# An antibody against a Tail Collar domain protein, side chain by side chain

Let's begin with an isoleucine. It sat in a loop of our target, a Tail Collar domain protein, a hydrophobic residue between a glycine and a threonine.

Here is the target: MDPLLGDIELFAFDFAPRHWMPCEGQTLSTATYQTLFSLIGITFGGNGITTFCLPDLRNALPMQGMGMHYCIAVEGIYPSRY

And here is the starting antibody Fv: VH: QLQLQESGPGLVKPSETLTLTCTVSGGSISTDGVAWVWIRQPPGKGLEWIGHIFFIGFTLYNPSLKSRVTVSVDTSKNQFSLKLNSVAATDTALYYCARMKVTDDAGWFDIWGQGTLVTVSS VL: QSALTQPASVSGSPGQSITISCTGTSSEVMKNNYLSWYQQHPGKAPELMIYKVSKRASGVSDRFSGSKSGNTASLTISGLQAEDEADYYCSSLDTGTGVVFGGGTKLTVL

In silico complex, binder last:
Amino acid sequence: MDPLLGDIELFAFDFAPRHWMPCEGQTLSTATYQTLFSLIGITFGGNGITTFCLPDLRNALPMQGMGMHYCIAVEGIYPSRY
Amino acid sequence: QLQLQESGPGLVKPSETLTLTCTVSGGSISTDGVAWVWIRQPPGKGLEWIGHIFFIGFTLYNPSLKSRVTVSVDTSKNQFSLKLNSVAATDTALYYCARMKVTDDAGWFDIWGQGTLVTVSS
Amino acid sequence: QSALTQPASVSGSPGQSITISCTGTSSEVMKNNYLSWYQQHPGKAPELMIYKVSKRASGVSDRFSGSKSGNTASLTISGLQAEDEADYYCSSLDTGTGVVFGGGTKLTVL
């Protein structure tokens, strides 16, 4: 099942699955990730022209982290508004 | 060839809303890798970026104008628009629309409209 | 306060070479290939001359060249001609403020 684009999940394993990236504040290209950019804009940083950023959720982990990792879907089904 | 043409009123009263429209011809406004831009130039002064829109809906505005500015796109008319609220004499300028090409590591304005003078006066 | 500083004016005689500088207040505005140059004749819209620091736009004479060193970009015009008399603007990208323009440089051909 394809994820919703921009979905954030907490995974109990130590890697990001295919179509996901870890939420570590990475800078991404607006040209490469255009659809994700249209959803999250520069909420988490970037210049809003060539770059935008993913959230950094490493310090938001529950239960002292316990080897878990937040990831965001960078490819997937576009979430619709009405 | 793709061309841009500004349209709108030449005279606006203080405290009113300035609305300008840019018509895109010879190409589609629904284009990846570009942004549609508003830039202004007060008489005898330099260029000031107002804001821009990617056709997918993302907007970015000059922080000094952000509280008063809205940029929008109408893909069915192949147009994009500027609204600037609560205008004052300092908003008197030539207003240009432009296309910005965007790549992974650069952005530049490759196509400009002719500009339209907007005077804010009682 | 612009994040890009240009001299207010420069001048030169026909046939000379001149350089217009554009200095960033931070390293960010000089990152990557963000820097571009525009020529504006009186009463006309600006036109793209140089993009990605050093690439000439289509139809621009090879008398125009761009370069960058440290936080300063340079537009060099060789073989100066009367029609080069215009205002010149640099532009770049800056996080937080978006697109920035230099204050402009008036080039006078003597």
């Amino acid at each position: 099942m394809d994820p919703l684009l921009g979905d954030i999940e907490l995974f109990a394993f130590d890697f990001a699955p295919r179509h996901w990236m870890p939420c570590e504040g990475q800078t991404l290209s607006t040209a490469t990730y255009q659809t994700l950019f249209s959803l999250i804009g520069i909420t988490f940083g970037g210049n809003g022209i060539t770059t935008f950023c993913l959230p950094d959720l490493r310090n938001a982990l529950p239960m002292q982290g316990m080897g878990m990792h937040y990831c965001i879907a960078v490819e997937g089904i576009y979430p619709s508004r009405y | 060839q793709l061309q841009l043409q500004e349209s709108g009123p030449g005279l606006v009263k203080p405290s009113e809303t300035l609305t300008l429209t840019c018509t895109v011809s010879g190409g589609s406004i629904s284009t990846d890798g570009v942004a549609w831009v508003w830039i202004r130039q007060p008489p005898g002064k330099g260029l000031e970026w107002i804001g821009h829109i990617f056709f997918i809906g993302f907007t970015l505005y000059n922080p000094s104008l952000k509280s008063r500015v809205t940029v929008s796109v109408d893909t069915s008319k192949n147009q994009f628009s500027l609204k600037l609220n609560s205008v004052a004499a300092t908003d008197t300028a030539l207003y240009y629309c432009a296309r910005m090409k965007v790549t992974d590591d650069a952005g530049w304005f490759d196509i400009w409209g002719q500009g339209t003078l907007v005077t804010v006066s009682s | 306060q612009s994040a890009l500083t240009q001299p207010a004016s420069v001048s030169g005689s026909p046939g000379q070479s001149i350089t217009i500088s554009c200095t960033g207040t931070s390293s960010e505005v000089m990152k990557n290939n963000y820097l571009s140059w525009y020529q504006q004749h009186p009463g006309k819209a600006p036109e793209l001359m140089i993009y990605k620091v050093s690439k000439r736009a289509s139809g621009v004479s090879d008398r125009f060249s761009g370069s960058k060193s440290g936080n300063t970009a340079s537009l060099t015009i060789s073989g100066l001609q009367a029609e080069d008399e215009a205002d010149y603007y640099c532009s770049s990208l800056d996080t937080g403020t978006g697109v920035v323009f230099g204050g402009g440089t008036k080039l006078t051909v003597l």

All structures and binding outcomes were predicted, and none was checked by experiment. Numbering runs sequentially along each chain. I'll label antibody residues heavy or light, so unlabelled ones, like our isoleucine I49, are the target's. Each variant was made from the best design so far, the parent, which changed only when I say so.

## 1. Heavy 54

We start in CDR-H2, with F to Q at heavy position 54, where the ring lay against F37. With this replacement, the antibody was predicted to bind about as before. Glutamine only brushed T30, F37, G48 and I49, but perhaps reached far enough to stand in.

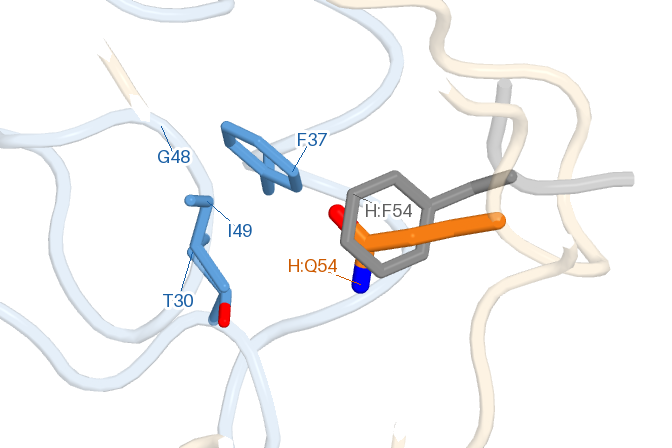
Heavy F to Q at position 54, with the old side chain gray, the new one orange, and target T30, F37, G48 and I49 blue. These views use one predicted model apiece and draw its polar contacts as dashes; the text goes by what most predictions agree on, which may be fewer bonds.

## 2. Light 93

In CDR-L3, L to K at light position 93 replaced a leucine touching I49. This variant was computed to bind far more weakly than the parent. No reliable pose emerged; plausibly, a charge was unwelcome beside that isoleucine.

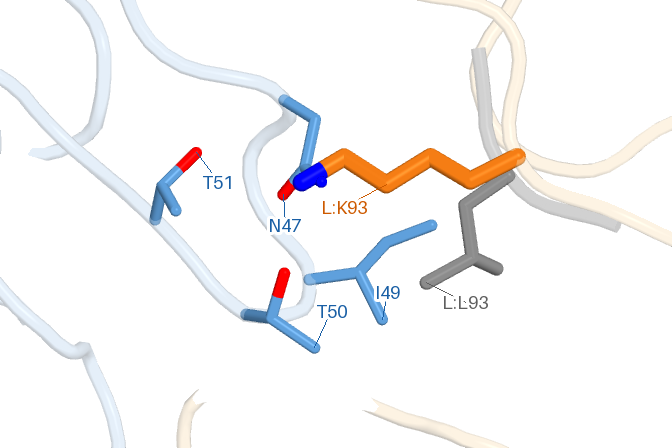
Light L to K at position 93, overlaid on the parent's pose, near N47, I49, T50 and T51.

## 3. Heavy 32 and 33

CDR-H1 took D to Y at heavy position 32 and G to Q at position 33. The aspartate had rested on Q34, which the glycine grazed. Predicted affinity stayed roughly put. Tyrosine kept the Q34 contact, and glutamine hydrogen-bonded to the A31 backbone and, through its own backbone, to Q34. Packing lost elsewhere, on I49 and T50, may have offset those gains.

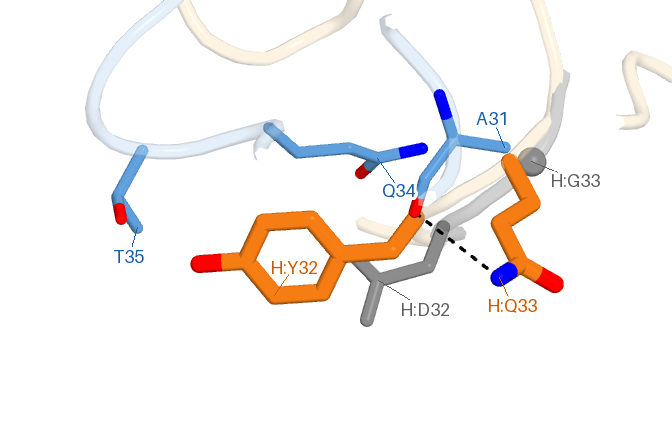
Heavy D to Y at position 32 and G to Q at position 33, with A31, Q34 and T35.

## 4. Heavy 54

Now consider F to T at heavy position 54, again replacing the ring on F37. With threonine, the modelled antibody bound more loosely. Its pose was uncertain, but I suspect this short, branched side chain lacked the reach of phenylalanine or glutamine.

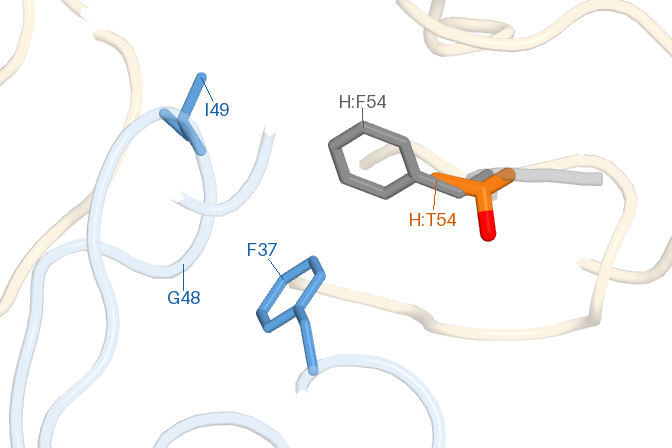
Heavy F to T at position 54, overlaid on the parent's pose, near F37, G48 and I49.

## 5. Light 93

L to I at light position 93 reshaped the side chain against I49. This variant was predicted to bind more strongly, and became the parent. Isoleucine held I49 and added N47, so moving the branch probably improved the fit while preserving the hydrophobic character.

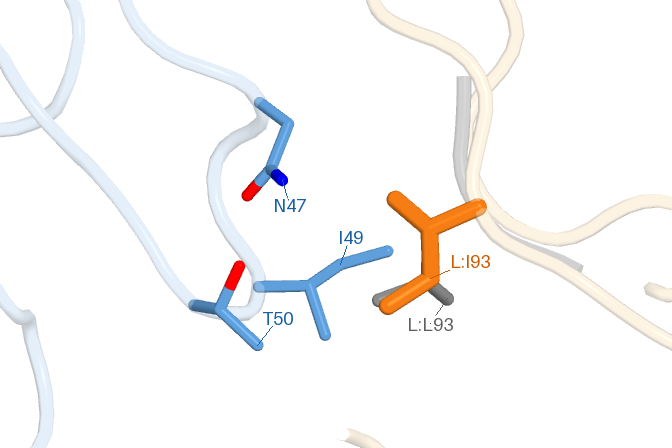
Light L to I at position 93, with N47, I49 and T50.

## 6. Light 95

Nearby, T to W at light position 95 replaced a threonine resting on N47. Expected affinity decreased. Tryptophan touched both G46 and N47, so the contacts didn't explain the loss; its bulk may have been awkward here.

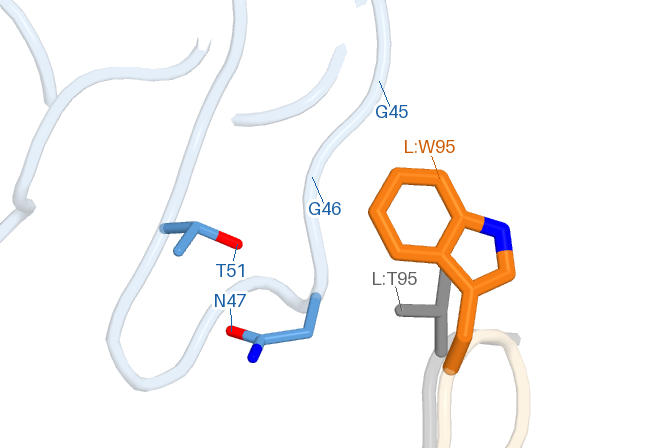
Light T to W at position 95, with G45, G46, N47 and T51.

## 7. Heavy 55

F to Y at heavy position 55 altered a CDR-H2 residue without lasting target contact. The antibody was computed to bind much as before. Tyrosine made no lasting contact either, which may be why, although heavy H52 gained a hydrogen bond to the G48 backbone.

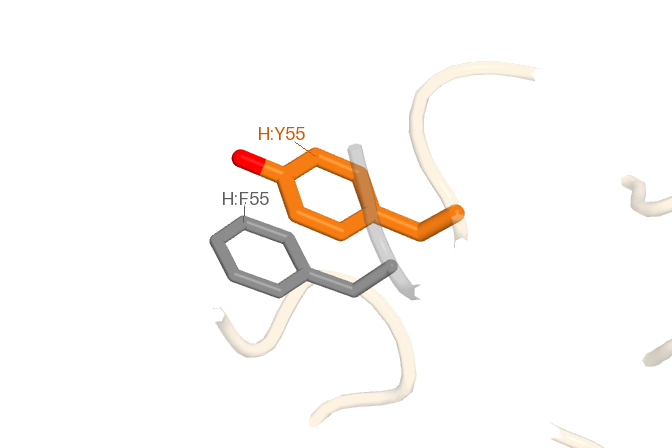
Heavy F to Y at position 55, with no target residue close enough to draw.

## 8. Light 93

What about I to Y at light position 93, where isoleucine met N47 and I49? This variant was predicted to bind far more weakly than the parent. It had no dependable pose; the large ring probably overfilled a space suited to leucine or isoleucine.

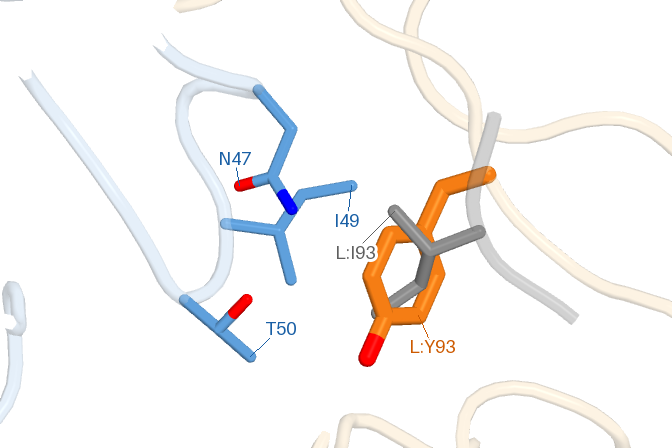
Light I to Y at position 93, with N47, I49 and T50.

## 9. Heavy 106

In CDR-H3, A to Q at heavy position 106 lengthened a residue that grazed T50. Modelled affinity fell. Glutamine still only grazed T50, while light T95 lost N47, so the extra length may have disturbed neighbouring packing.

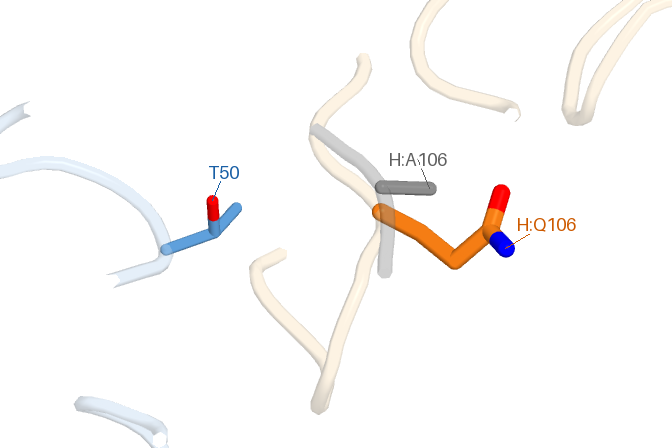
Heavy A to Q at position 106, with T50.

## 10. Heavy 56

I to L at heavy position 56 changed the CDR-H2 residue leaning on S38, in a target helix. With leucine, the antibody was predicted to bind more tightly, and this became the parent. Leucine kept S38, and heavy H52 gained a hydrogen bond to the G48 backbone. Perhaps the different branching let the loop settle better.

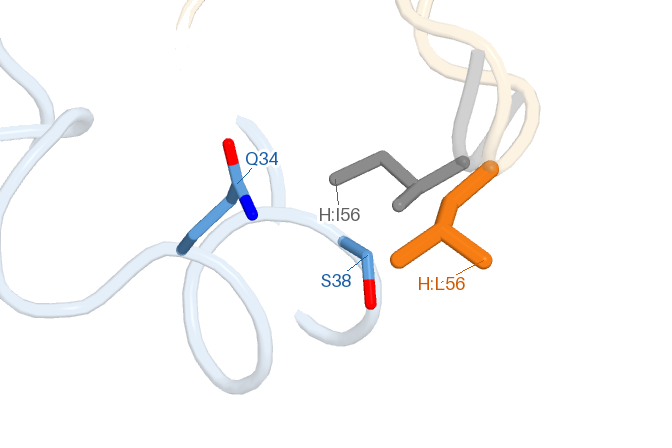
Heavy I to L at position 56, with Q34 and S38.

## 11. Heavy 32

D to T at heavy position 32 removed the charge lying against Q34. This variant was computed to bind about as strongly as the parent. Threonine also rested on Q34, suggesting the charge was dispensable.

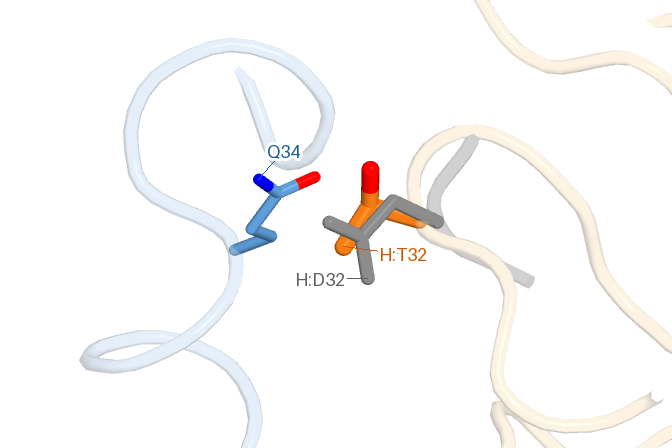
Heavy D to T at position 32, with Q34.

## 12. Heavy 55 and 107

F to Y at heavy position 55 came with G to P at heavy position 107, in CDR-H3. The phenylalanine had no persistent contact, and the glycine skimmed T50. Predicted affinity increased, and both replacements entered the parent.

Tyrosine stayed off the target, while proline pressed against I49. Hydrogen bonds were lost from heavy D104 to S29 and T32, and from light Y34 to N47. Since the tyrosine alone had changed little in an earlier parent, proline was the likelier contributor, perhaps by adding hydrophobic surface and stiffening its loop.

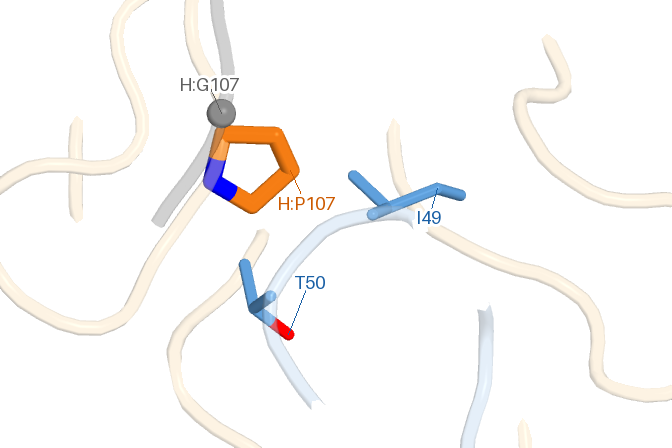
Heavy G to P at position 107, with I49 and T50.

## 13. Heavy 54 and light 99

Here F to V at heavy position 54 accompanied V to I at light position 99. The ring had contacted F37 and I49, while the CDR-L3 valine scarcely reached I49. With both replacements, the modelled antibody bound more loosely.

Light I99 now met I49, but heavy V54 made no stable contact. Heavy H52 and heavy V102 came off I49, and the bond to G48 disappeared. Shortening heavy 54 was a plausible cause, though neither replacement was tested alone.

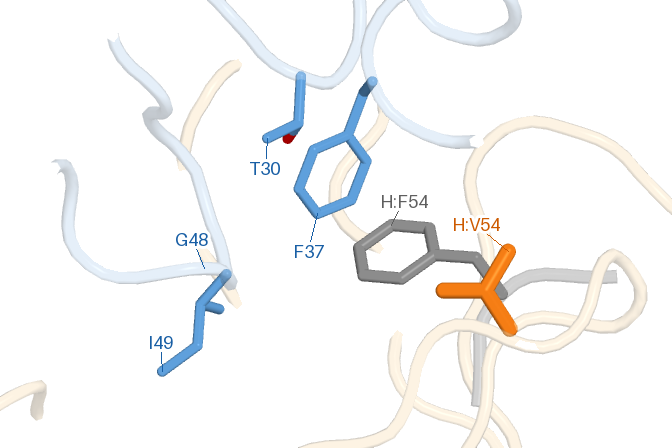
Heavy F to V at position 54, with T30, F37, G48 and I49.

## 14. Heavy 32

D to S at heavy position 32 shrank the residue resting on Q34. Predicted binding roughly matched the parent's. Serine hydrogen-bonded to Q34, apparently an even trade for the packing.

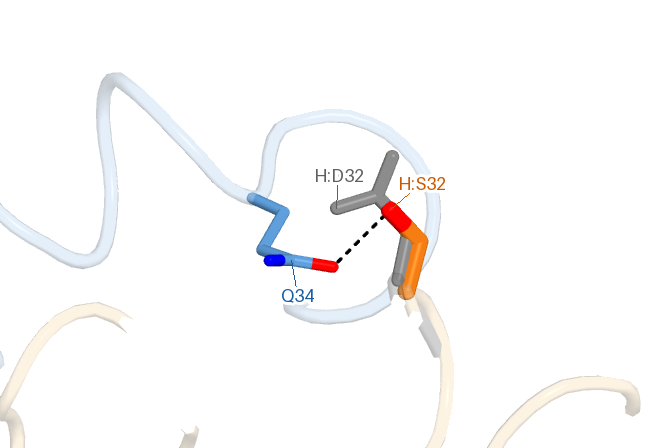
Heavy D to S at position 32, with Q34.

## 15. Heavy 56

L to S at heavy position 56 replaced a leucine that by now covered T35 and S38. Expected affinity dropped sharply. Serine merely brushed Q34, and heavy F54 lost I49. A small polar residue probably couldn't cover the helix as leucine or isoleucine had.

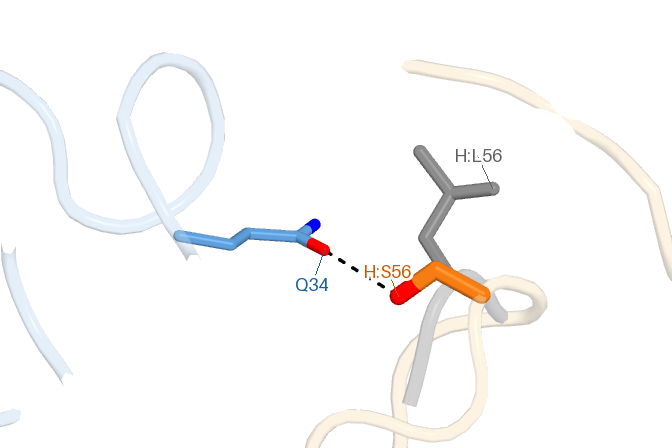
Heavy L to S at position 56, with the parent overlaid on the new pose, near Q34.

## 16. Heavy 54 and 58

CDR-H2 took F to T at heavy position 54 and F to Y at position 58. The first ring had touched F37 and I49, the second F37, G41, I42 and G48. With this pair, the antibody was predicted to bind far more loosely.

Threonine held no steady contact, and tyrosine kept only F37 and G41. New hydrogen bonds from heavy D104 to S29 and T32 did not compensate. Threonine alone had already hurt an earlier parent; the tyrosine hydroxyl may have added to the damage, but was never isolated.

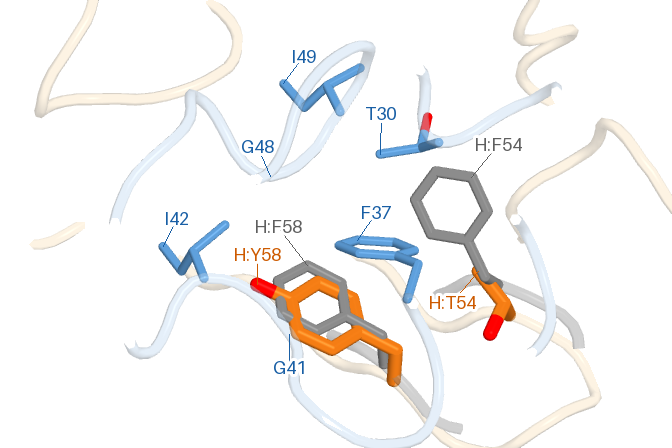
Heavy F to T at position 54 and F to Y at position 58, near F37, G41, I42, G48 and I49.

## 17. Heavy 105 and 107

In CDR-H3, D to L at heavy position 105 joined P to I at position 107. Aspartate had hydrogen-bonded to S29, and proline had lain against I49. This variant was computed to bind more weakly than the parent.

Leucine found no lasting partner, although heavy D104 picked up S29, and isoleucine only skimmed I49 and T50. Other contacts with G48 and I49 vanished too. The grip on that loop probably slackened, but we can't say which replacement was responsible.

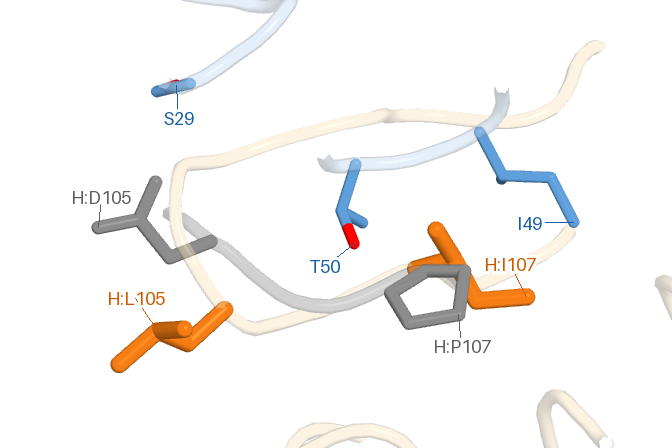
Heavy D to L at position 105 and P to I at position 107, with S29, I49 and T50.

## What this target wanted

The best design was variant 12, predicted to bind far better than the start, with a confidently modelled interface. It carried light I93, heavy Y55, heavy L56 and heavy P107.

Here is its sequence: VH: QLQLQESGPGLVKPSETLTLTCTVSGGSISTDGVAWVWIRQPPGKGLEWIGHIFYLGFTLYNPSLKSRVTVSVDTSKNQFSLKLNSVAATDTALYYCARMKVTDDAPWFDIWGQGTLVTVSS VL: QSALTQPASVSGSPGQSITISCTGTSSEVMKNNYLSWYQQHPGKAPELMIYKVSKRASGVSDRFSGSKSGNTASLTISGLQAEDEADYYCSSIDTGTGVVFGGGTKLTVL

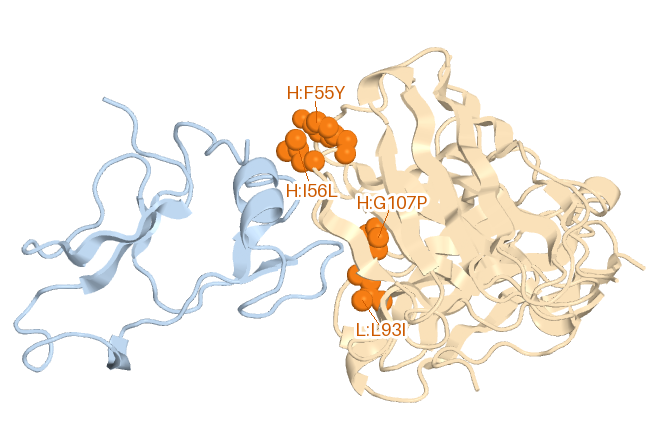
The whole final complex, with the target pale blue, the antibody pale orange, and side chains differing from the start as orange spheres.

So we return to I49. The predictions favored surrounding it with close-fitting, mostly hydrophobic side chains: isoleucine at light 93 and probably proline at heavy 107, alongside heavy-chain H52, F54, L60, M100 and V102. Against the target's helical residues, they favored leucine at heavy 56 and keeping the phenylalanines at heavy 54 and 58, although glutamine was tolerated at 54. Hydrogen bonds to S29, Q34, G48 and T50 completed the interface, while heavy 32 and 55 were forgiving.

And what should you avoid? The predictions argued against lysine or tyrosine at light 93, short polar residues at heavy 54 and 56, and added bulk at light 95 or heavy 106. A new contact was no guarantee of progress: they favored replacements that kept the packing around I49 and F37 intact.